Interviewer: The target is subunit IIA of a PTS sugar transporter from Shewanella, and the binder is a nanobody, numbered sequentially rather than by an antibody scheme.

Target: MIIEFSQGKLVVTPFEIQCRLNVSKVVLTAMVDDIKCIAERLLIIADAGAVRWSIQLDNNQQFYETIEVLGIAPE

Starting nanobody: QVQLVETGGGLVQPGGSLRLSCAASGFTFRDYIFGWARQVPGKGLEWVSYILTSGTTGYQDSVKGRFTISRDNAKSTVYLQMNSLKPEDTAVYYCATKPGGYQSYSPTISWGQGTQVTVSS

Co-folded model of the target and the binder:
Amino acid sequence: MIIEFSQGKLVVTPFEIQCRLNVSKVVLTAMVDDIKCIAERLLIIADAGAVRWSIQLDNNQQFYETIEVLGIAPE
Amino acid sequence: QVQLVETGGGLVQPGGSLRLSCAASGFTFRDYIFGWARQVPGKGLEWVSYILTSGTTGYQDSVKGRFTISRDNAKSTVYLQMNSLKPEDTAVYYCATKPGGYQSYSPTISWGQGTQVTVSS
Repeated sequence: MIIEFSQGKLVVTPFEIQCRLNVSKVVLTAMVDDIKCIAERLLIIADAGAVRWSIQLDNNQQFYETIEVLGIAPE
Repeated sequence: QVQLVETGGGLVQPGGSLRLSCAASGFTFRDYIFGWARQVPGKGLEWVSYILTSGTTGYQDSVKGRFTISRDNAKSTVYLQMNSLKPEDTAVYYCATKPGGYQSYSPTISWGQGTQVTVSS
């Protein structure tokens, strides 16, 4: 599933998320084992120890579509 | 106790078709989601397709329109129908699964042993 948001594109599967940022051409990747989802701020947080990143989605629709495919309960 | 066994790989000419099967056991099949990933020689593992408990499917752009994932709850089997095969589709294909529904933390992904698909003229 591809979600376009203000800072780039998310490629979302039940197993992995990939974030492609528009401005820097940076591609961020995380396995779902390393992901947390924060509903209050629409955040997807990836923490694999050595690399930690987060992105804020634009709206509730994007956020809940993302976590439905990931299968991760929001905090 | 989760077991996944892939079958249906083989050698096929470009433009040909194969159907992969993933036989599942050791869990309540209908409550699990499934996916196919592939390991291309000299490259990392990449996700190909997934199917949710609802039957909702998703595909990598490079296979969309050529590959179809399906599930048969009565046979506890997931399929990947691969049409219009290209040499770039050559890989070891793995079936993967995890419990459906929301979890406080992402559940562990279980993997099969893989099946080789070779597309060569």

How does the starting design sit?

Designer: The binder's I33, W47, Y50 and L52 surround the target's T13 to E16. In CDR3, K98 hydrogen-bonds to the target backbone at P14 and L70, and I109 lies against target F15. Further along, binder Y102 and Q103 meet the target between I67 and A73, and binder S106 meets target D33. All structures and outcomes here are model predictions, untested by experiment.

Interviewer: Take the starting design as the reference. What does K98Y/I109A do?

Designer: Computed binding goes down, and the mutant has no reliable placement. Tyrosine may be unable to reproduce the lysine's backbone bonds, and alanine offers target F15 less surface, but their effects cannot be separated.

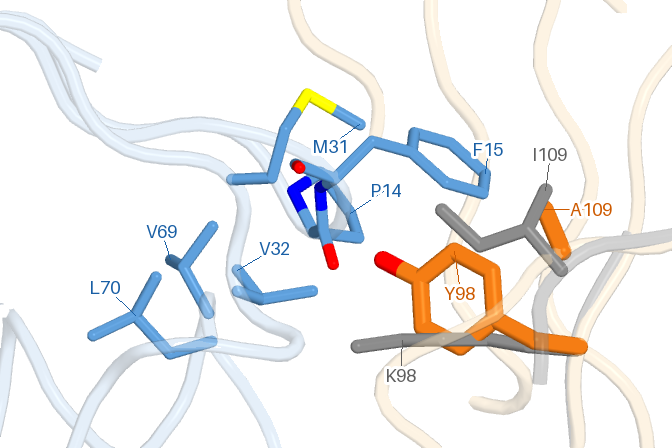
K98Y/I109A laid onto the earlier pose, with old side chains gray, new ones orange, and target residues, including P14, F15 and L70, blue. In every panel, a dashed line is a polar contact in that particular model; the text counts only contacts that most of the models share.

Interviewer: What about S106I?

Designer: Computed binding holds level. Serine rests against target D33, while isoleucine only grazes it, so that contact seems to matter little here.

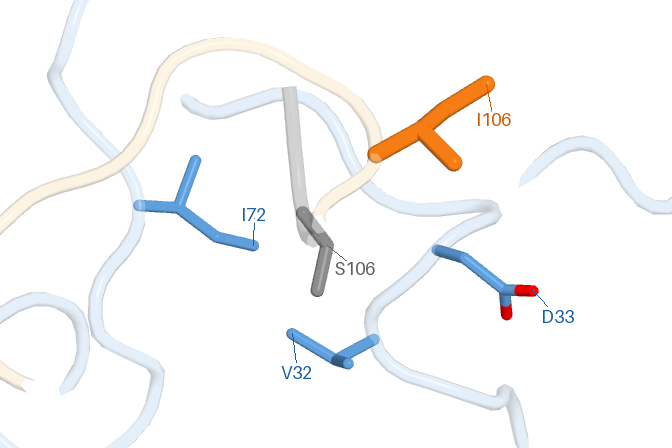
S106I beside target V32, D33 and I72.

Interviewer: And A96V/P107N, both in CDR3?

Designer: The calculation has no preference. Valine turns a marginal contact with target F15 into a fuller one, and asparagine leans on target V32 where proline brushed D33. Neither is kept.

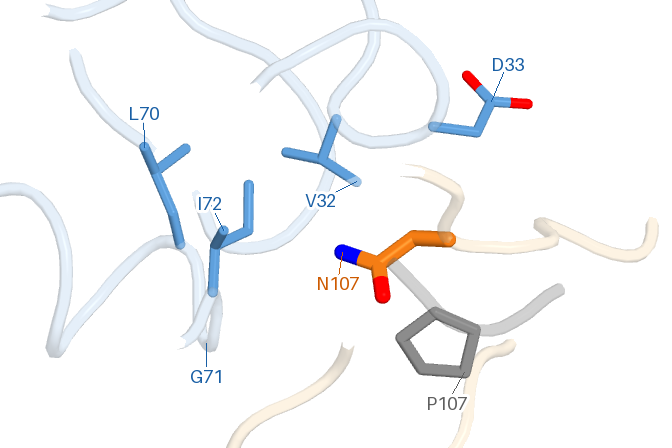
P107N near target V32, D33 and I72.

Interviewer: How does S106W compare?

Designer: Computed binding stays about the same. Tryptophan spreads across target D33 to K36 and hydrogen-bonds to the I35 backbone, while binder K98 gains contact with V32. A larger footprint need not bring a predicted benefit.

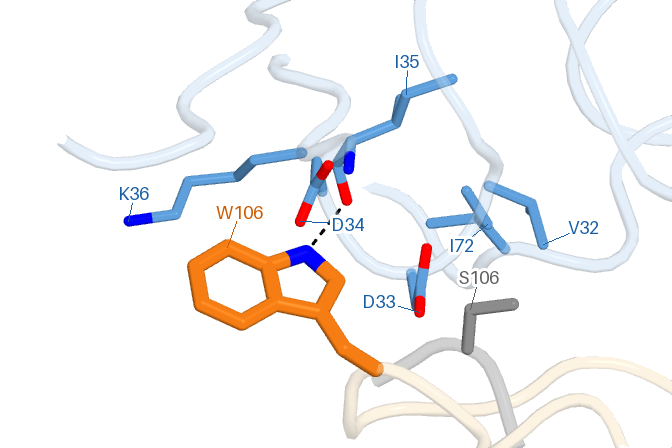
S106W along target V32 to K36.

Interviewer: What happens with Y50A/S106T?

Designer: The pair is disfavored by the calculation, which finds no dependable pose. In CDR2, Y50 covered target T13, P14 and V69. Since position 106 tolerates other substitutions, losing that ring is the likelier cause, though it is not isolated.

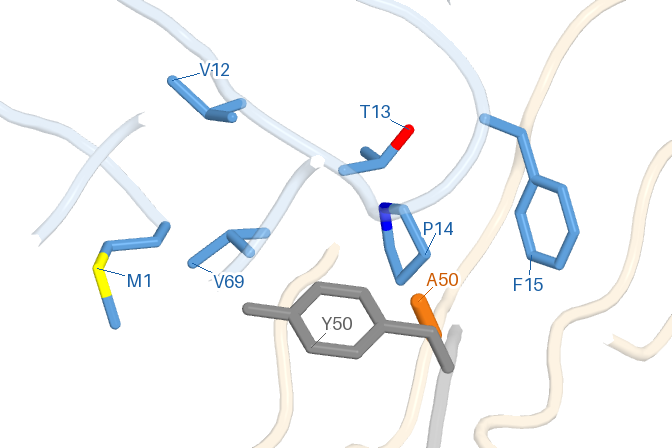
Y50A near target T13, P14 and V69.

Interviewer: And I109F?

Designer: Down goes computed binding, again with an uncertain pose. Isoleucine fits against target F15, and a rigid ring may be the wrong shape for that space.

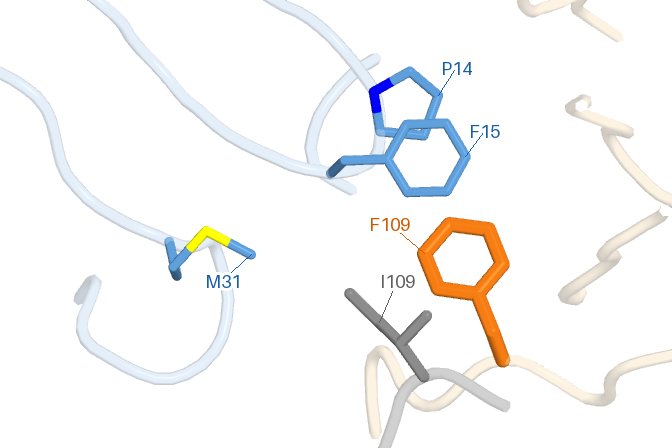
I109F beside target P14, F15 and M31.

Interviewer: What does K98R do?

Designer: Computed binding goes up sharply. Arginine keeps the bonds to the target backbone at P14 and L70 and stays against F15, though it loses lysine's packing with P14. Elsewhere, binder P107 gains target I72, and I109 gains M31 and D33. Its broad guanidinium group, a good partner for backbone carbonyls, may seat the whole loop better. This becomes the reference.

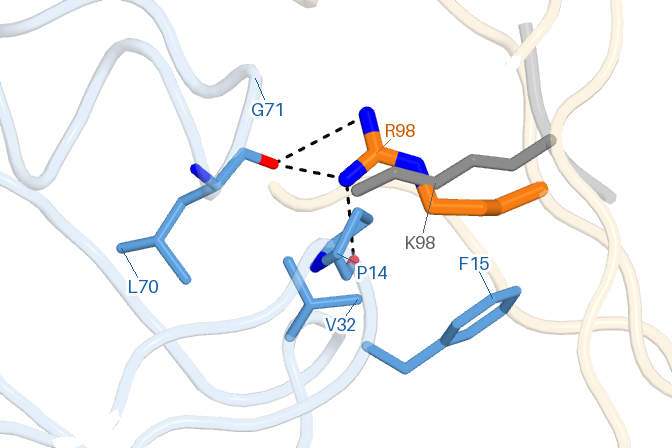
K98R among target P14, F15 and L70.

Interviewer: On that background, Y102F?

Designer: There is no real change in computed binding. Without the hydroxyl, the ring still covers target I67 and G71 to A73, exchanging E68 for P74. The hydroxyl appears dispensable.

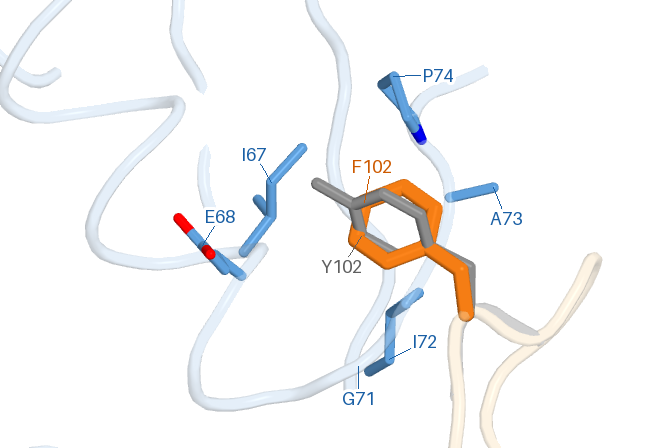
Y102F near target I67, E68 and G71 to P74.

Interviewer: And Y102N?

Designer: Computed binding is again about level, although asparagine makes no lasting contact with the target. Despite its broad footprint, the ring apparently contributes little. The reference keeps Y102.

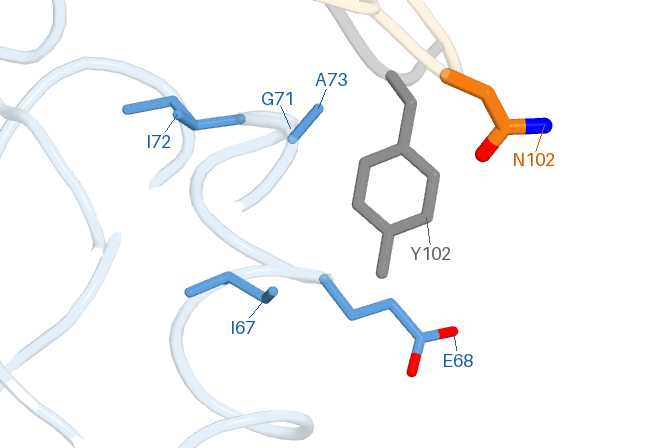
Y102N near target I67, E68 and G71 to A73.

Interviewer: How does A96F fare?

Designer: It is strongly disfavored by the calculation. Phenylalanine presses on target F15, which alanine only skimmed, and the pose shifts. Binder I33 and Y50 lose F15, and W47 trades E16 for T13. New hydrogen bonds, from Y50 to target M1 and R98 to V69, do not compensate. Valine was tolerated in an earlier pair, so the ring is probably too bulky.

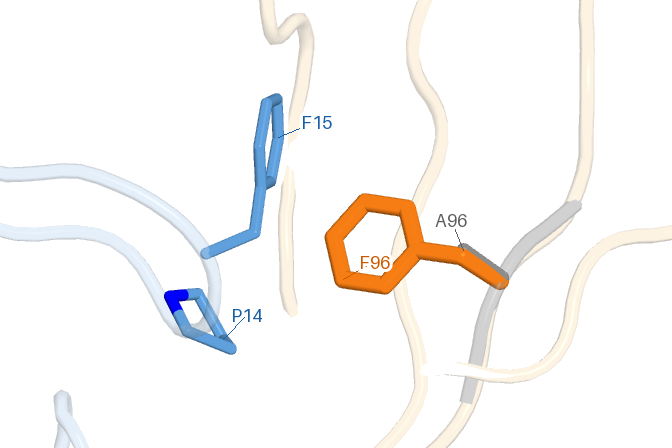
A96F near target P14 and F15, with the old binder laid onto the new pose.

Interviewer: What about F34R, in CDR1?

Designer: Computed binding drops steeply. Both side chains hardly reach target F15, so the contacts do not explain it. Phenylalanine may support the nanobody's own core, where a charge would sit poorly.

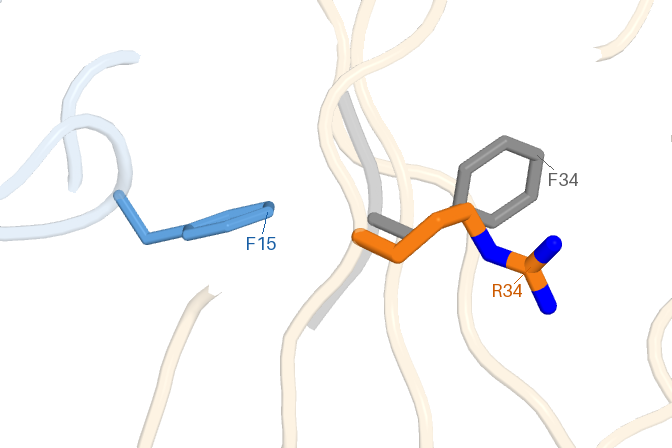
F34R near target F15.

Interviewer: And Q103W?

Designer: The calculation is indifferent, and Q103 stays. Either residue bonds backbone to backbone with target G71 and A73, which presumably leaves the side chain free to vary.

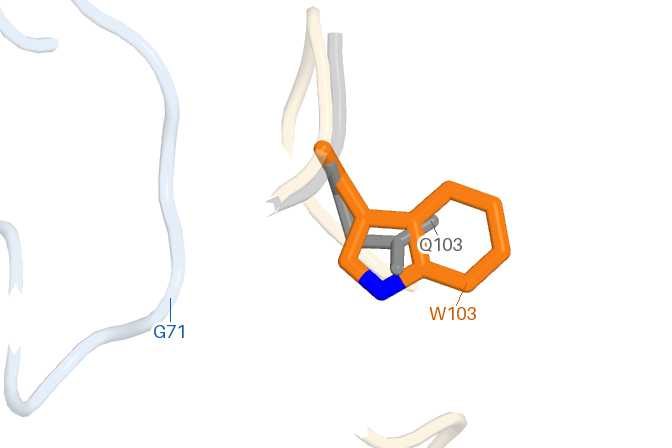
Q103W beside target G71.

Interviewer: What does R98K/Q103E do?

Designer: Computed binding goes down a long way. Glutamate preserves the backbone pairing, and lysine still bonds to target P14 and L70, but binder I109 loses M31 and D33. That undoes gains made with arginine, pointing to position 98, although glutamate's charge could contribute.

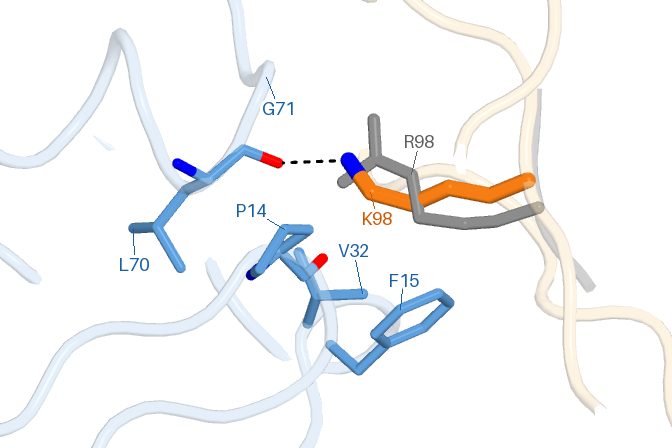
R98K among target P14, F15 and L70.

Interviewer: How about I109V?

Designer: The calculation disfavors it heavily. Isoleucine now spans target F15 and M31 to D33, whereas valine, a carbon shorter, retains only F15. Together with I109F, this suggests a site that needs a close fit.

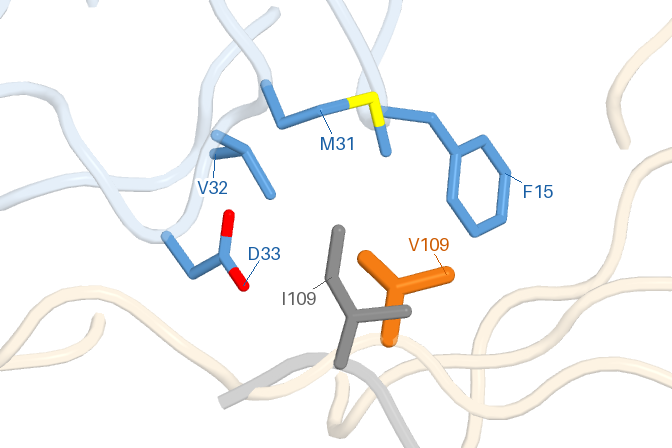
I109V near target F15 and M31 to D33.

Interviewer: And T97I?

Designer: Computed binding falls considerably. Contact with target F15 is marginal before and after, leaving the result unexplained. Threonine might help shape the base of CDR3.

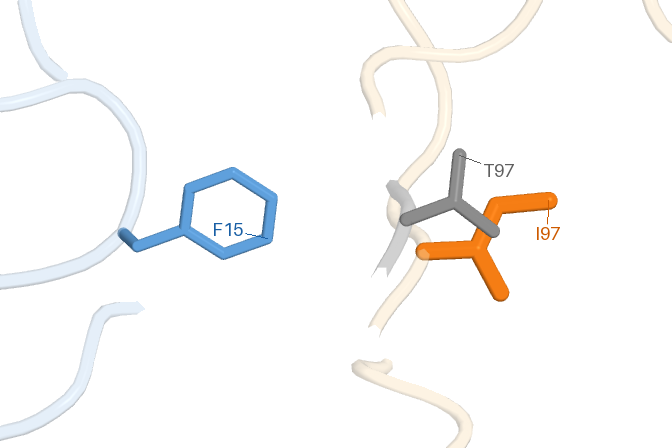
T97I near target F15.

Interviewer: What happens with Y105P?

Designer: It is favored by the calculation and joins the reference. Tyrosine had no stable target contact, and proline comes lightly against I35, I72, A73 and E75. With contacts so faint, the benefit may come from stiffening CDR3.

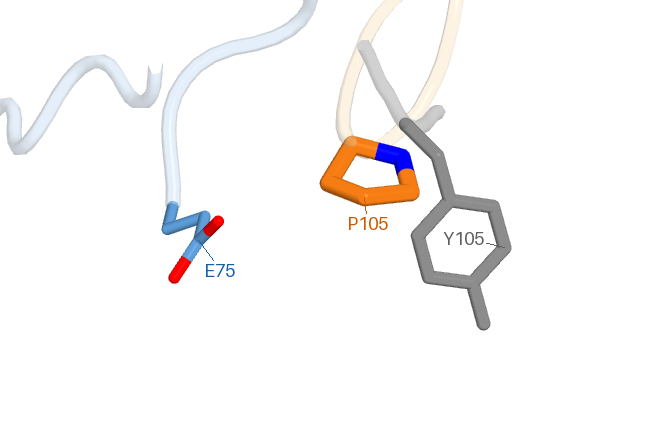
Y105P near target E75.

Interviewer: And L52E/S104Y?

Designer: Computed binding goes up, and both substitutions are carried forward. In CDR2, glutamate rests on target P14 as leucine did. Tyrosine lies across target A73 and E75, where serine only brushed A73. That added surface is a plausible cause, but neither substitution appears alone.

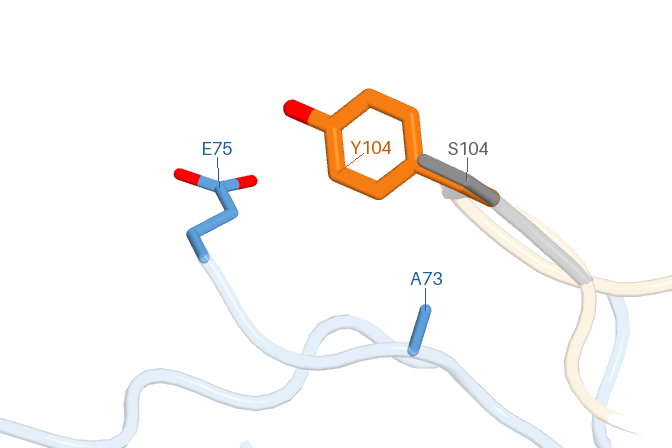
S104Y beside target A73 and E75.

Interviewer: What does P107Y do?

Designer: This mutant is strongly disfavored by the calculation. Proline nestles against target V32 and I72, while tyrosine holds no persistent contact. Asparagine was tolerated in a pair on the starting design, so bulk may matter more than the loss of rigidity.

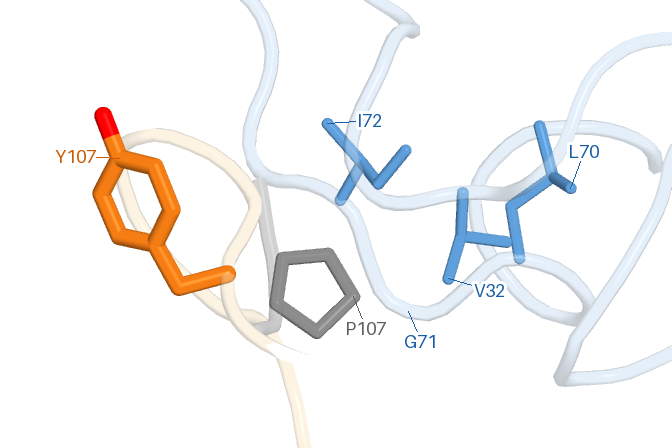
P107Y near target V32 and I72.

Interviewer: And R98M/Q103F?

Designer: A large fall in computed binding results. Methionine touches target P14, F15 and V32 but cannot make arginine's hydrogen bonds, which now reach P14, L70 and G71. Phenylalanine keeps the backbone pairing. Binder Y104, S106 and I109 gain hydrogen bonds, while Y102, S106 and P107 lose some packing. Since position 103 accepts tryptophan, losing arginine is the likelier cause, though not isolated.

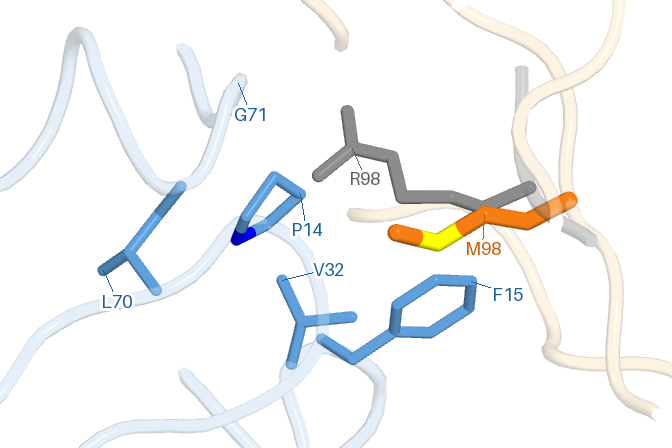
R98M among target P14, F15, L70 and G71.

Interviewer: Which design comes out best overall?

Designer: The one carrying L52E/K98R/S104Y/Y105P. Its computed binding is far above the start's, and its interface is predicted with confidence. Framework residues L45 and W111 also meet target M31.

Final nanobody: QVQLVETGGGLVQPGGSLRLSCAASGFTFRDYIFGWARQVPGKGLEWVSYIETSGTTGYQDSVKGRFTISRDNAKSTVYLQMNSLKPEDTAVYYCATRPGGYQYPSPTISWGQGTQVTVSS

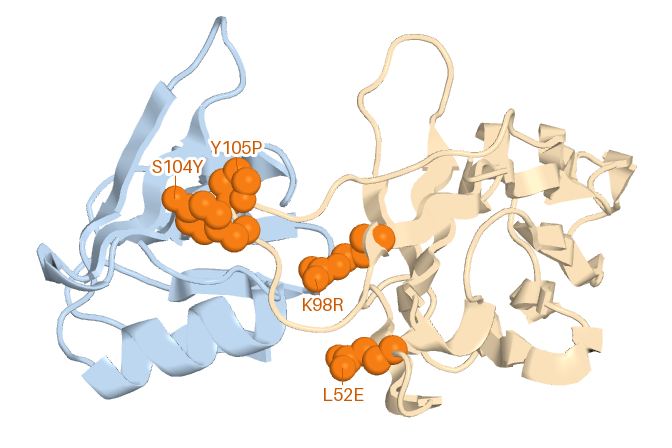
The final complex, with the target pale blue, the binder pale orange, and side chains that differ from the start as orange spheres.

Interviewer: So what does this target want from a binder?

Designer: The predictions favor arginine at binder position 98, bonding to the target backbone at P14, L70 and G71, and isoleucine at 109, fitted between F15 and M31 to D33. Around target P14 and F15, they support keeping the binder's hydrophobic cover, probably including Y50. In CDR3, they favor proline at 105, compact P107 against target V32 and I72, and tyrosine at 104, tested only alongside E52. Position 103 contributes through its backbone, and the side chains at 102 and 106 appear flexible in identity.

The calculation disfavors aromatic rings at 96, 107 and 109, shortening I109, and every mutant that replaces R98. It also favors leaving F34 and T97 alone, despite their slight contact with the target.